# A nanobody against the methyltransferase RlmB

The starting design is a nanobody (VHH) of 116 residues, modelled against a largely helical face of RlmB, a 23S rRNA (guanosine-2'-O-)-methyltransferase from Micrococcales. Every structure and binding outcome here is computed, not measured.

Target sequence: MPELTITSPSNPRLKHVNALRRRRERDNSGLTLIDGFEELSLAIHAGVHPRTLFWCPELMAPEATSIVSDARATGAETIRLSRNAFEKIAYREGPDGVLAIVPGLHRNLTDLHPTNTTFTLIAQAVEKPGNLGAMLRTCDAAGVDAFIAADPVTDWGNPNLIRSSKGTVFSVPVAADPTEATLEWITENNIALIATTPDTDTLHTDIDYTGPIAIAVGTEKTGLDQRMLAAATHRVRIPMHGHANSLNVSTSAAIVIYEAVRQRAATH

Starting design: QLQLVESGGGLVQAGGSLRLSCTASGSTDFWGWFRQGPGKEREFVAYIILIVGIAYYADSVKGRFTISRDNAKNTLYLQMNSLKSEDTAVYYCAAIRPSRRWRFVWGKGTRVTVSS

In silico complex, binder last:
């Protein structure tokens, strides 16, 4: 049993872990971090093979200890850490004693199966990892086939995005590509593009969501750009009754997604 | 396996109130109420999108019905006020569980009769 145990917070292996918080280091190595039992469990279930698992028994709930044997079964190196050493690399407040180095998430449109992609979300230029993470949780819950980041500002492997998604970035097929490539993909696959915008009389409830569709949301600040709006099969708005100018982008996506879900479920 | 159990139906006079309850045996992402009146198709009444905490109502019940939940009891409520004879229906609790793509799980229904 040649498992390494690290007790010192200054051990060089921990320096390399912390470097992966930076995008440049993730891009150069092709690796990223997962900090958390639930997130790593979902990644392993989705077929991710961790490179390295750092675990701290002092911090772990008893029910979480099986993840060590699960990671070993995928071929991961496992390293036991003291509490002090683990807290040096912990990325989240209130660490649960599980952190892994995994292969990075470099996905584009060519990785999607268009014949299986009948329900798609597109987020154009969305900046905050937390919004992408929230939208991922919605996509996972609703059974969305793919989530495309058009002209993305952040990467799918961002550890804050992975955390805010609660690991659903590993269960939902994702892609990141320019807007032009995304629109070409939509056209080539005969997908109806539904753009969200305040500048239409068509309500989000007024159209048929039961065929192949892609729902597009833009930034809170500027919304979808003219390329997206001009290409749309339908432009829809969410009715607003208060003084707010707009909803948060993840909330807007969820509202339109769940109207589509309601209609699709009603055909059964 | 998700199971939904409704209660609270009954006979009530027009203008009266009832509260329906639906207890779920597991997690849900979409949770709401539908109804089916005599000779009519099943229609949407109200639902909550749980991941964002937003409720929607059919126009016919807006302002009279309120949907709410109790997380500790995993129970969904429909408070029905100012009841009208056209609210007479079997009311169904419906949910979509996280692992079931676009398929409602339905309760058995609870009958509401509004007499004039």
């Amino acid at each position: 049993m040649p498992e390494l145990t690290i007790t010192s917070p200054s051990n060089p292996r921990l320096k390399h872990v912390n470097a992966l918080r930076r995008r440049r280091e993730r891009d150069n190595s092709g690796l990223t971090l997962i900090d958390g039992f639930e997130e790593l469990s979902l990644a392993i279930h989705a077929g991710v093979h961790p490179r390295t698992l750092f675990w701290c028994p002092e911090l772990m709930a008893p029910e979480a200890t099986s993840i060590v044997s699960d990671a070993r079964a995928t071929g991961a190196e496992t390293i036991r850490l003291s509490r002090n050493a683990f807290e040096k690399i912990a990325y989240r407040e209130g660490p649960d004693g599980v952190l892994a180095i995994v292969p990075g998430l470099h996905r584009n449109l060519t990785d999607l199966h268009p014949t299986n992609t009948t329900f798609t979300l597109i987020a154009q230029a969305v900046e905050k990892p937390g919004n992408l993470g929230a939208m991922l949780r919605t996509c996972d819950a609703a059974g969305v086939d793919a989530f495309i980041a058009a002209d993305p500002v952040t990467d799918w492997g961002n550890p804050n995005l992975i955390r805010s998604s609660k690991g659903t970035v590993f269960s939902v097929p994702v892609a990141a590509d320019p807007t032009e490539a995304t629109l070409e993909w939509i056209t080539e696959n005969n997908i109806a593009l539904i753009a969200t915008t305040p500048d239409t009389d068509t309500l989000h409830t007024d159209i048929d969501y039961t065929g192949p569709i892609a729902i597009a949301v833009g930034t809170e600040k500027t919304g979808l750009d003219q390329r997206m709006l001009a290409a749309a099969t339908h432009r829809v708005r969410i009715p607003m009754h208060g003084h707010a100018n707009s909803l948060n982008v993840s909330t807007s996506a969820a509202i339109v997604i769940y109207e589509a879900v309601r209609q699709r479920a009603a055909t059964h | 396996q998700l199971q939904l159990v409704e209660s609270g139906g009954g006979l009530v006079q027009a203008g009266g109130s009832l509260r329906l309850s639906c207890t779920a045996s597991g997690s849900t992402d979409f949770w709401g109420w539908f109804r089916q009146g005599p000779g009519k198709e099943r229609e949407f009444v109200a639902y909550i999108i749980l991941i964002v905490g937003i409720a929607y109502y059919a126009d016919s019940v807006k302002g009279r019905f309120t949907i709410s939940r109790d997380n500790a009891k995993n129970t969904l409520y429909l408070q029905m006020n100012s009841l009208k004879s056209e609210d007479t229906a079997v009311y169904y609790c419906a949910a979509i569980r996280p692992s079931r793509r676009w398929r409602f799980v339905w309760g058995k229904g609870t009958r509401v009769t509004v007499s004039s």

Residues are numbered sequentially along each chain, not by an antibody scheme. The binder lies along the target helix that includes A254 through A266. Binder I49, V52, I54 and Y56 gather around target A254 and I255. Further along, binder F30 rests on target Y258 and R262, binder Y47 also meets R262, and binder I96, W102 and F104 cover the helix end. On a second helix, target T138 and A141 meet binder I51 and D29, respectively.

## Along the main helix

Introducing I54Y + W102K is predicted to raise binding. Binder Y54 keeps the isoleucine's contact with target I255 and also reaches I238. Binder W102 lay against target F119, V261 and R264, with hydrogen bonds to A142 and H268; the lysine instead touches A142 and hydrogen-bonds to the backbone of A141. Elsewhere, binder D29 and Y56 gain hydrogen bonds to target Y258 and T205, respectively. Neither mutation can be credited alone, and both pass into the incumbent, the best design so far and the parent of each new mutant.

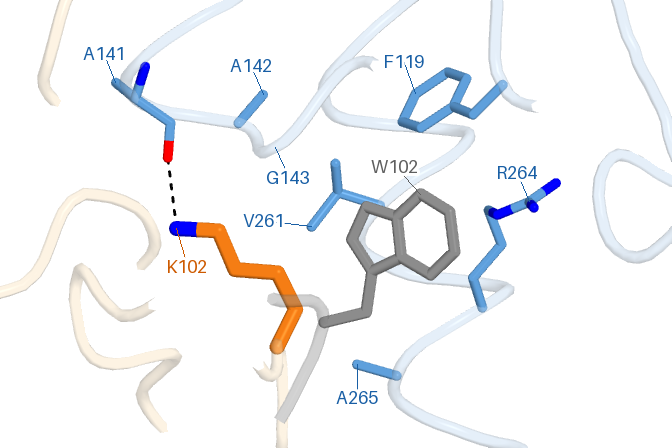
W102K beside target F119, A141, A142, V261 and R264, with the old side chain gray, the new one orange and target residues blue. In every panel, a dashed line is a polar contact in that particular model; the text counts only contacts that most of the models share.

Carrying F30L, the binder is improved in predicted binding over the incumbent. The phenylalanine touched target Y258 and R262, whereas leucine touches only Y258, and binder D29 loses its hydrogen bond to that tyrosine. Lost contacts do not explain a gain, though a smaller, more flexible hydrophobe may fit the ring more easily. L30 is kept.

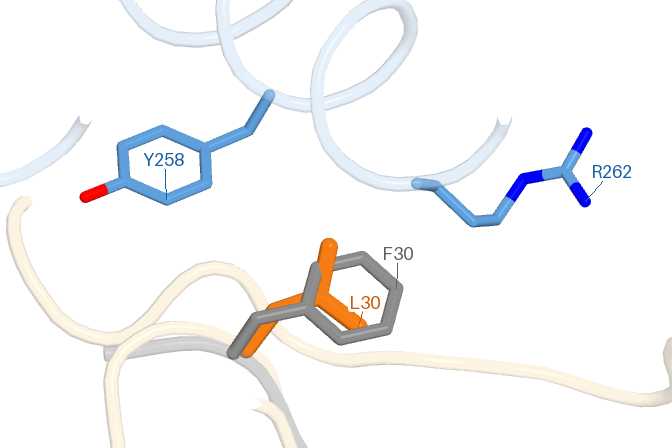
F30L beside target Y258 and R262.

For I49W, the direction of predicted binding is steeply downward. Binder I49 sits against target I255 and Y258, in the middle of the interface, and with tryptophan there the binder cannot be placed reliably. The indole is probably too large for the space.

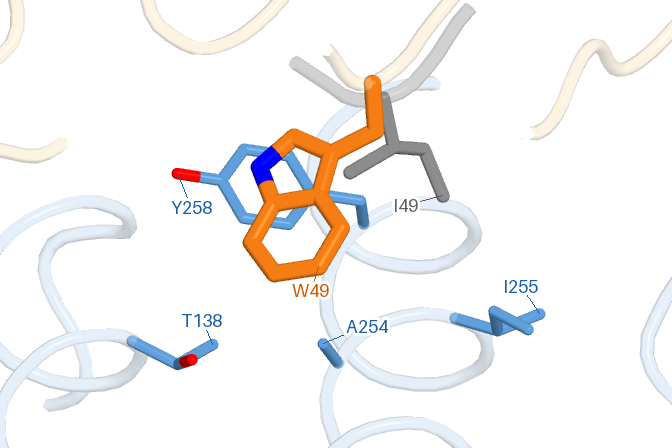
I49W among target T138, A254, I255 and Y258.

D29W + I49W is a probable large impairment. Both original side chains lean on target Y258, and the mutant has no dependable modelled position. Since I49W does comparable damage alone, this says little about D29W.

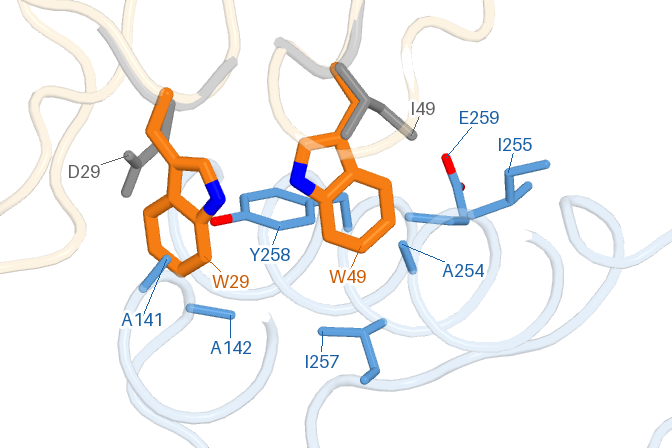
D29W + I49W laid onto the earlier design's pose, near target A141, A142, I255 and Y258.

Introducing L30F + V52H is expected to lower binding sharply. In the incumbent, L30 touches target Y258 and V52 fits against target T251 and A254; how the mutant sits is uncertain. Phenylalanine at position 30 allowed a defined complex earlier, so suspicion falls on the histidine, although this pair does not isolate it.

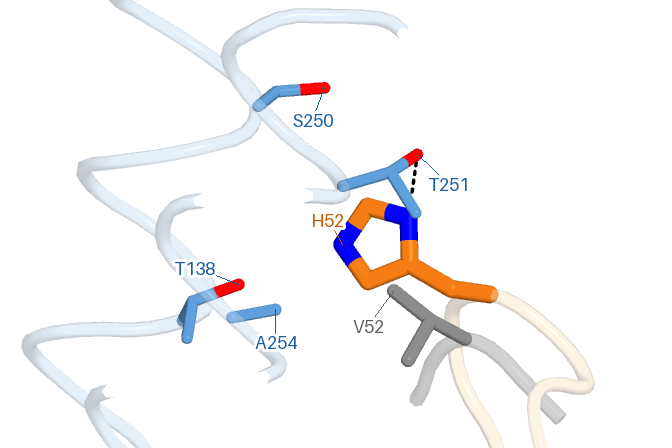
V52H near target T138, S250, T251 and A254.

With L30W + K102L, the binder is severely impaired in modelled binding, and no trustworthy arrangement emerges. Tryptophan may crowd target Y258, where leucine fitted. At binder position 102, a leucine side chain cannot donate a hydrogen bond to the backbone of target A141 as lysine can. Either change or both could be responsible.

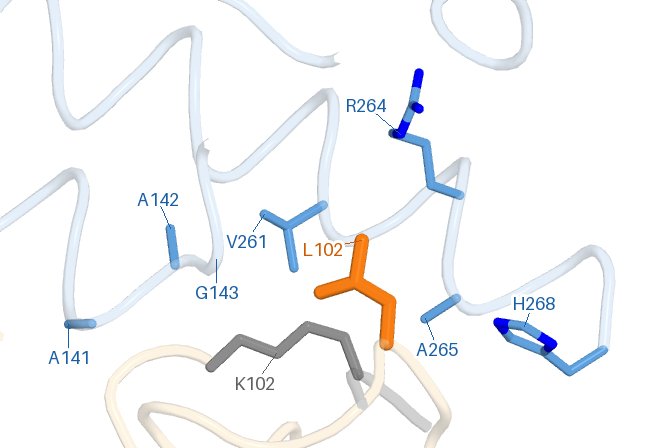
K102L near target A141, A142, V261 and R264.

I49L sends predicted binding far downward. Leucine retains the contacts with target I255 and Y258 and adds A254, but its neighbours shift. Binder V52 loses A254 and L30 loses Y258, while binder D29 and I51 gain interactions with Y258. Leucine and isoleucine differ only in branching, so this result and I49W together suggest that the site needs a particular shape as well as hydrophobicity.

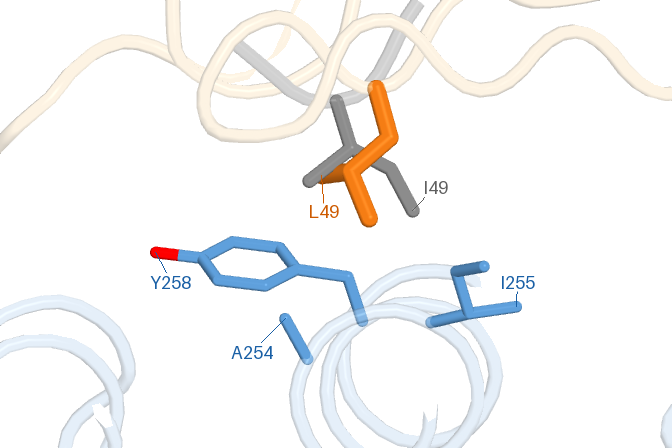
I49L against target A254, I255 and Y258.

L30V + V52G is a probable major impairment, with no reliable placement on the target. Both mutations shrink hydrophobic side chains. Valine has less reach toward target Y258, and glycine offers no side chain to target T251 and A254 while potentially loosening the binder's loop. Lost packing is a plausible cause, but it cannot be assigned to one position.

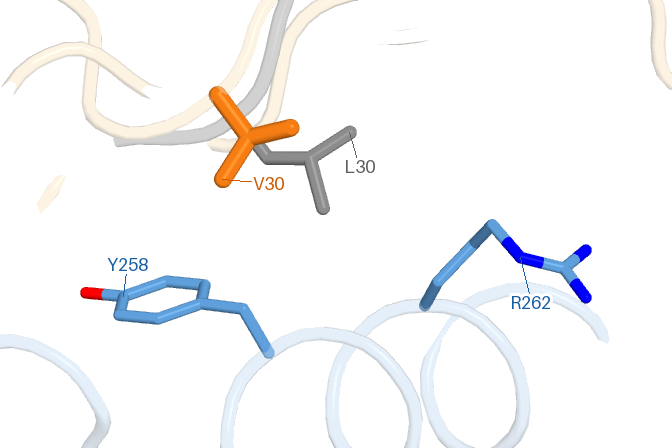
L30V laid onto the earlier design's pose, beside target Y258 and R262.

## Where the two helices meet

Introducing L30F + K102W is predicted to lower binding. Both starting residues return: F30 again reaches target R262, and W102 trades the lysine's bond to target A141 for one to A142, spreading over F119, V261 and R264. Binder R101 also regains a salt bridge with target D145. A richer set of contacts thus need not mean a better design. Reversing F30L could account for the decline, so the share due to K102W is unknown.

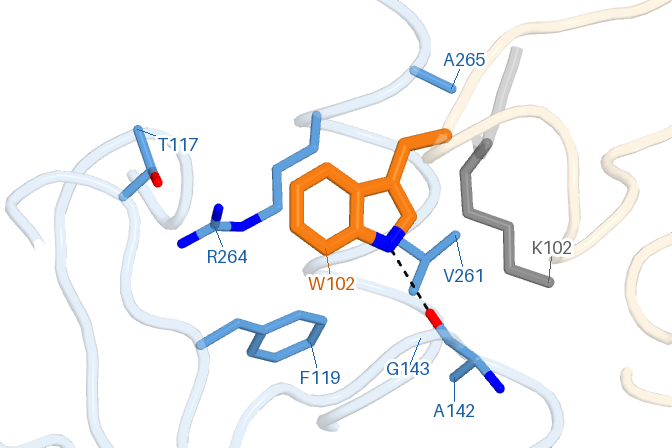
K102W among target F119, A142, V261 and R264.

Carrying I51H, the binder falls far below the incumbent in computed binding. Isoleucine rests against target T138, while histidine hydrogen-bonds to it and touches target Y258. These contacts do not explain the loss. Possibly the new bond fails to repay the cost of stripping water from a polar ring.

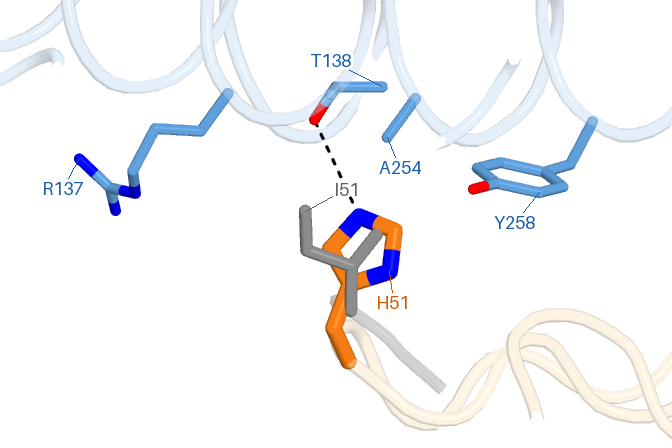
I51H near target R137, T138, A254 and Y258.

For K102Y, expected binding moves strongly downward. Tyrosine keeps the contact with target V261, adds R264 and forms a backbone-to-backbone hydrogen bond with A265, but gives up A141 and A142. Both lysine and tryptophan bonded to the backbone of that second helix, so losing this link may matter here. K102 stays.

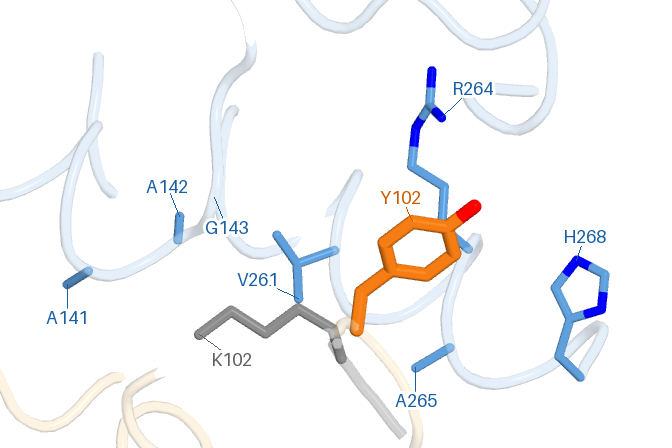
K102Y near target A141, A142, V261, R264 and A265.

## Polar and nonpolar patches on the main helix

Y47Q is a probable large impairment. In the incumbent, Y47 hydrogen-bonds to target E259 and lies against R262; with glutamine, the model finds no convincing complex. Glutamine can form hydrogen bonds too, but it presumably lacks the reach and the broad flat face that let tyrosine serve both residues.

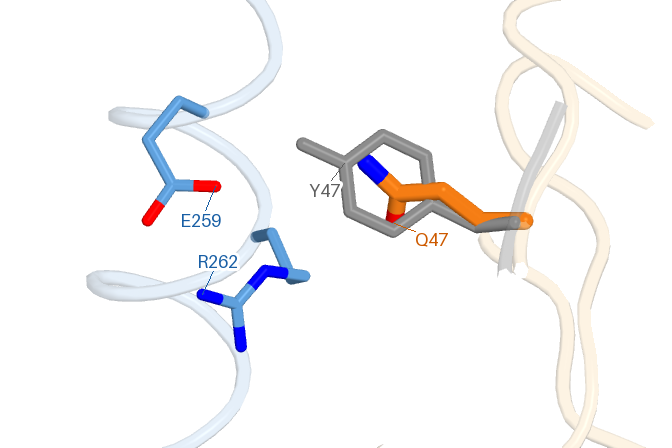
Y47Q beside target E259 and R262.

Introducing V52H alone is predicted to lower binding greatly. Histidine keeps the valine's contact with target A254, loses T251 and hydrogen-bonds to T138, while binder F44 comes against target R262. The histidine is therefore enough to produce a drop like that of L30F + V52H. A compact nonpolar side chain seems to suit this spot better.

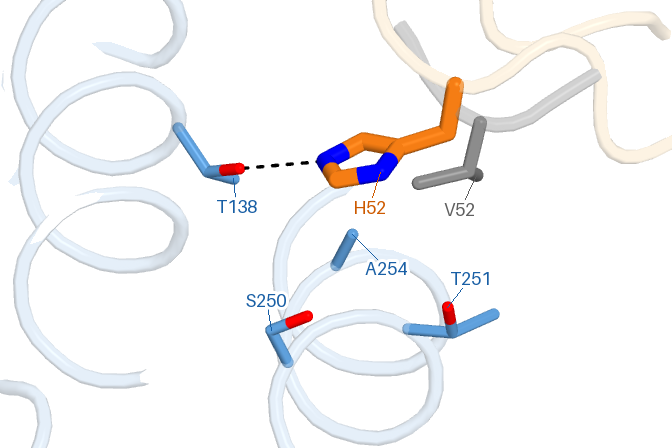
V52H with target T138, T251 and A254.

With L30D, the binder is heavily impaired in predicted binding and has no well-defined position. Aspartate branches much as leucine does, but is shorter and charged. It likely makes a poor partner for the ring of target Y258, against which leucine rests.

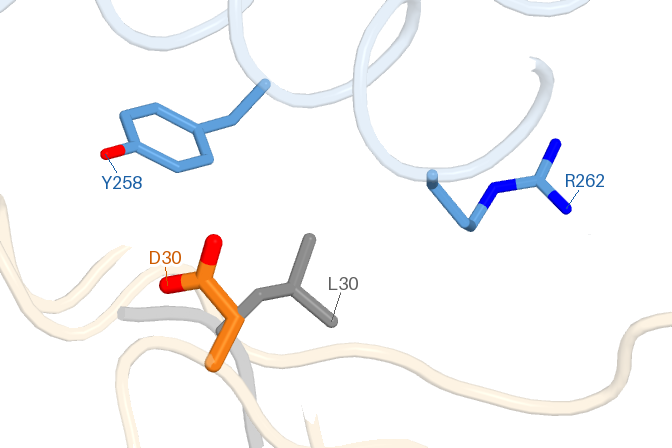
L30D beside target Y258 and R262.

## The rim at the second helix

For S99R, the direction of predicted binding is upward. Serine had no lasting contact with the target, whereas the long, positive arginine forms a salt bridge with target D140. Binder L30 and F44 also gain contact with target R262, and binder P98 with A142, while K102 lets go of target A141, A142 and V261. The salt bridge plausibly drives the gain, though the resettling may contribute. R99 is kept.

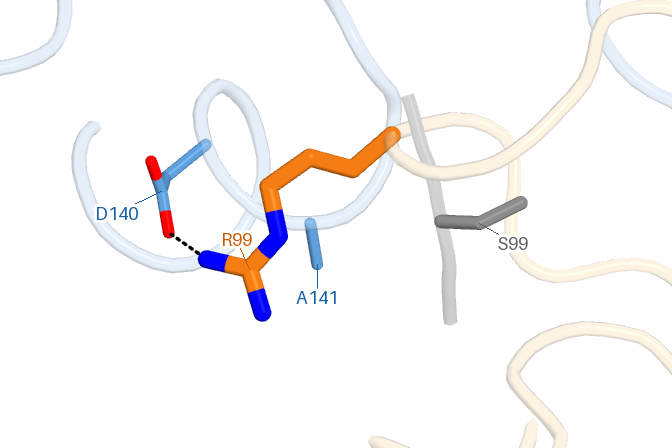
S99R beside target D140 and A141.

## The whole interface

The best design carries F30L + I54Y + S99R + W102K. It is predicted to bind far better than the starting design, and its interface is modelled with confidence.

Final design: QLQLVESGGGLVQAGGSLRLSCTASGSTDLWGWFRQGPGKEREFVAYIILIVGYAYYADSVKGRFTISRDNAKNTLYLQMNSLKSEDTAVYYCAAIRPRRRKRFVWGKGTRVTVSS

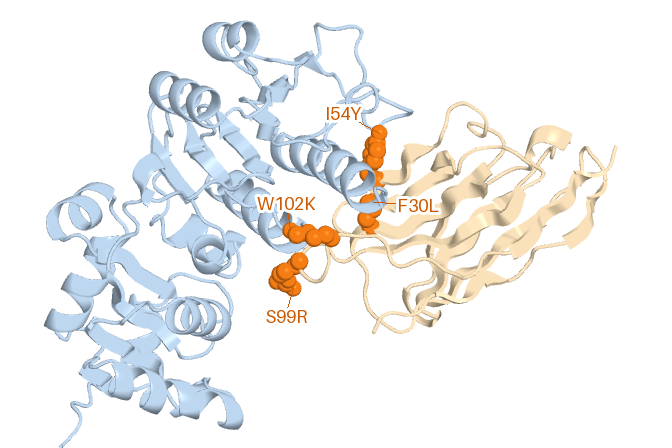
The final complex, with the target pale blue, the binder pale orange and side chains that differ from the start as orange spheres.

The predictions favor a binder that covers target T251, A254, I255 and Y258, along with nearby T138, using closely fitted aliphatic side chains: leucine at binder position 30, isoleucine at 49 and 51, and valine at 52. Aromatic residues surround this core. Binder Y47 engages target E259 and R262, Y56 meets H204 and T205, and F104 covers A265 and A266, although only Y47 of these is tested by mutation. At the rim, the predictions favor arginine at 99, opposite target D140. Binder Y54 and K102 help as a pair, but K102 has no steady contact in the final model.

The changes to avoid are added bulk or altered branching at 49, histidine at 51 or 52 even when it gains a hydrogen bond, aspartate at 30, glutamine at 47 and tyrosine at 102.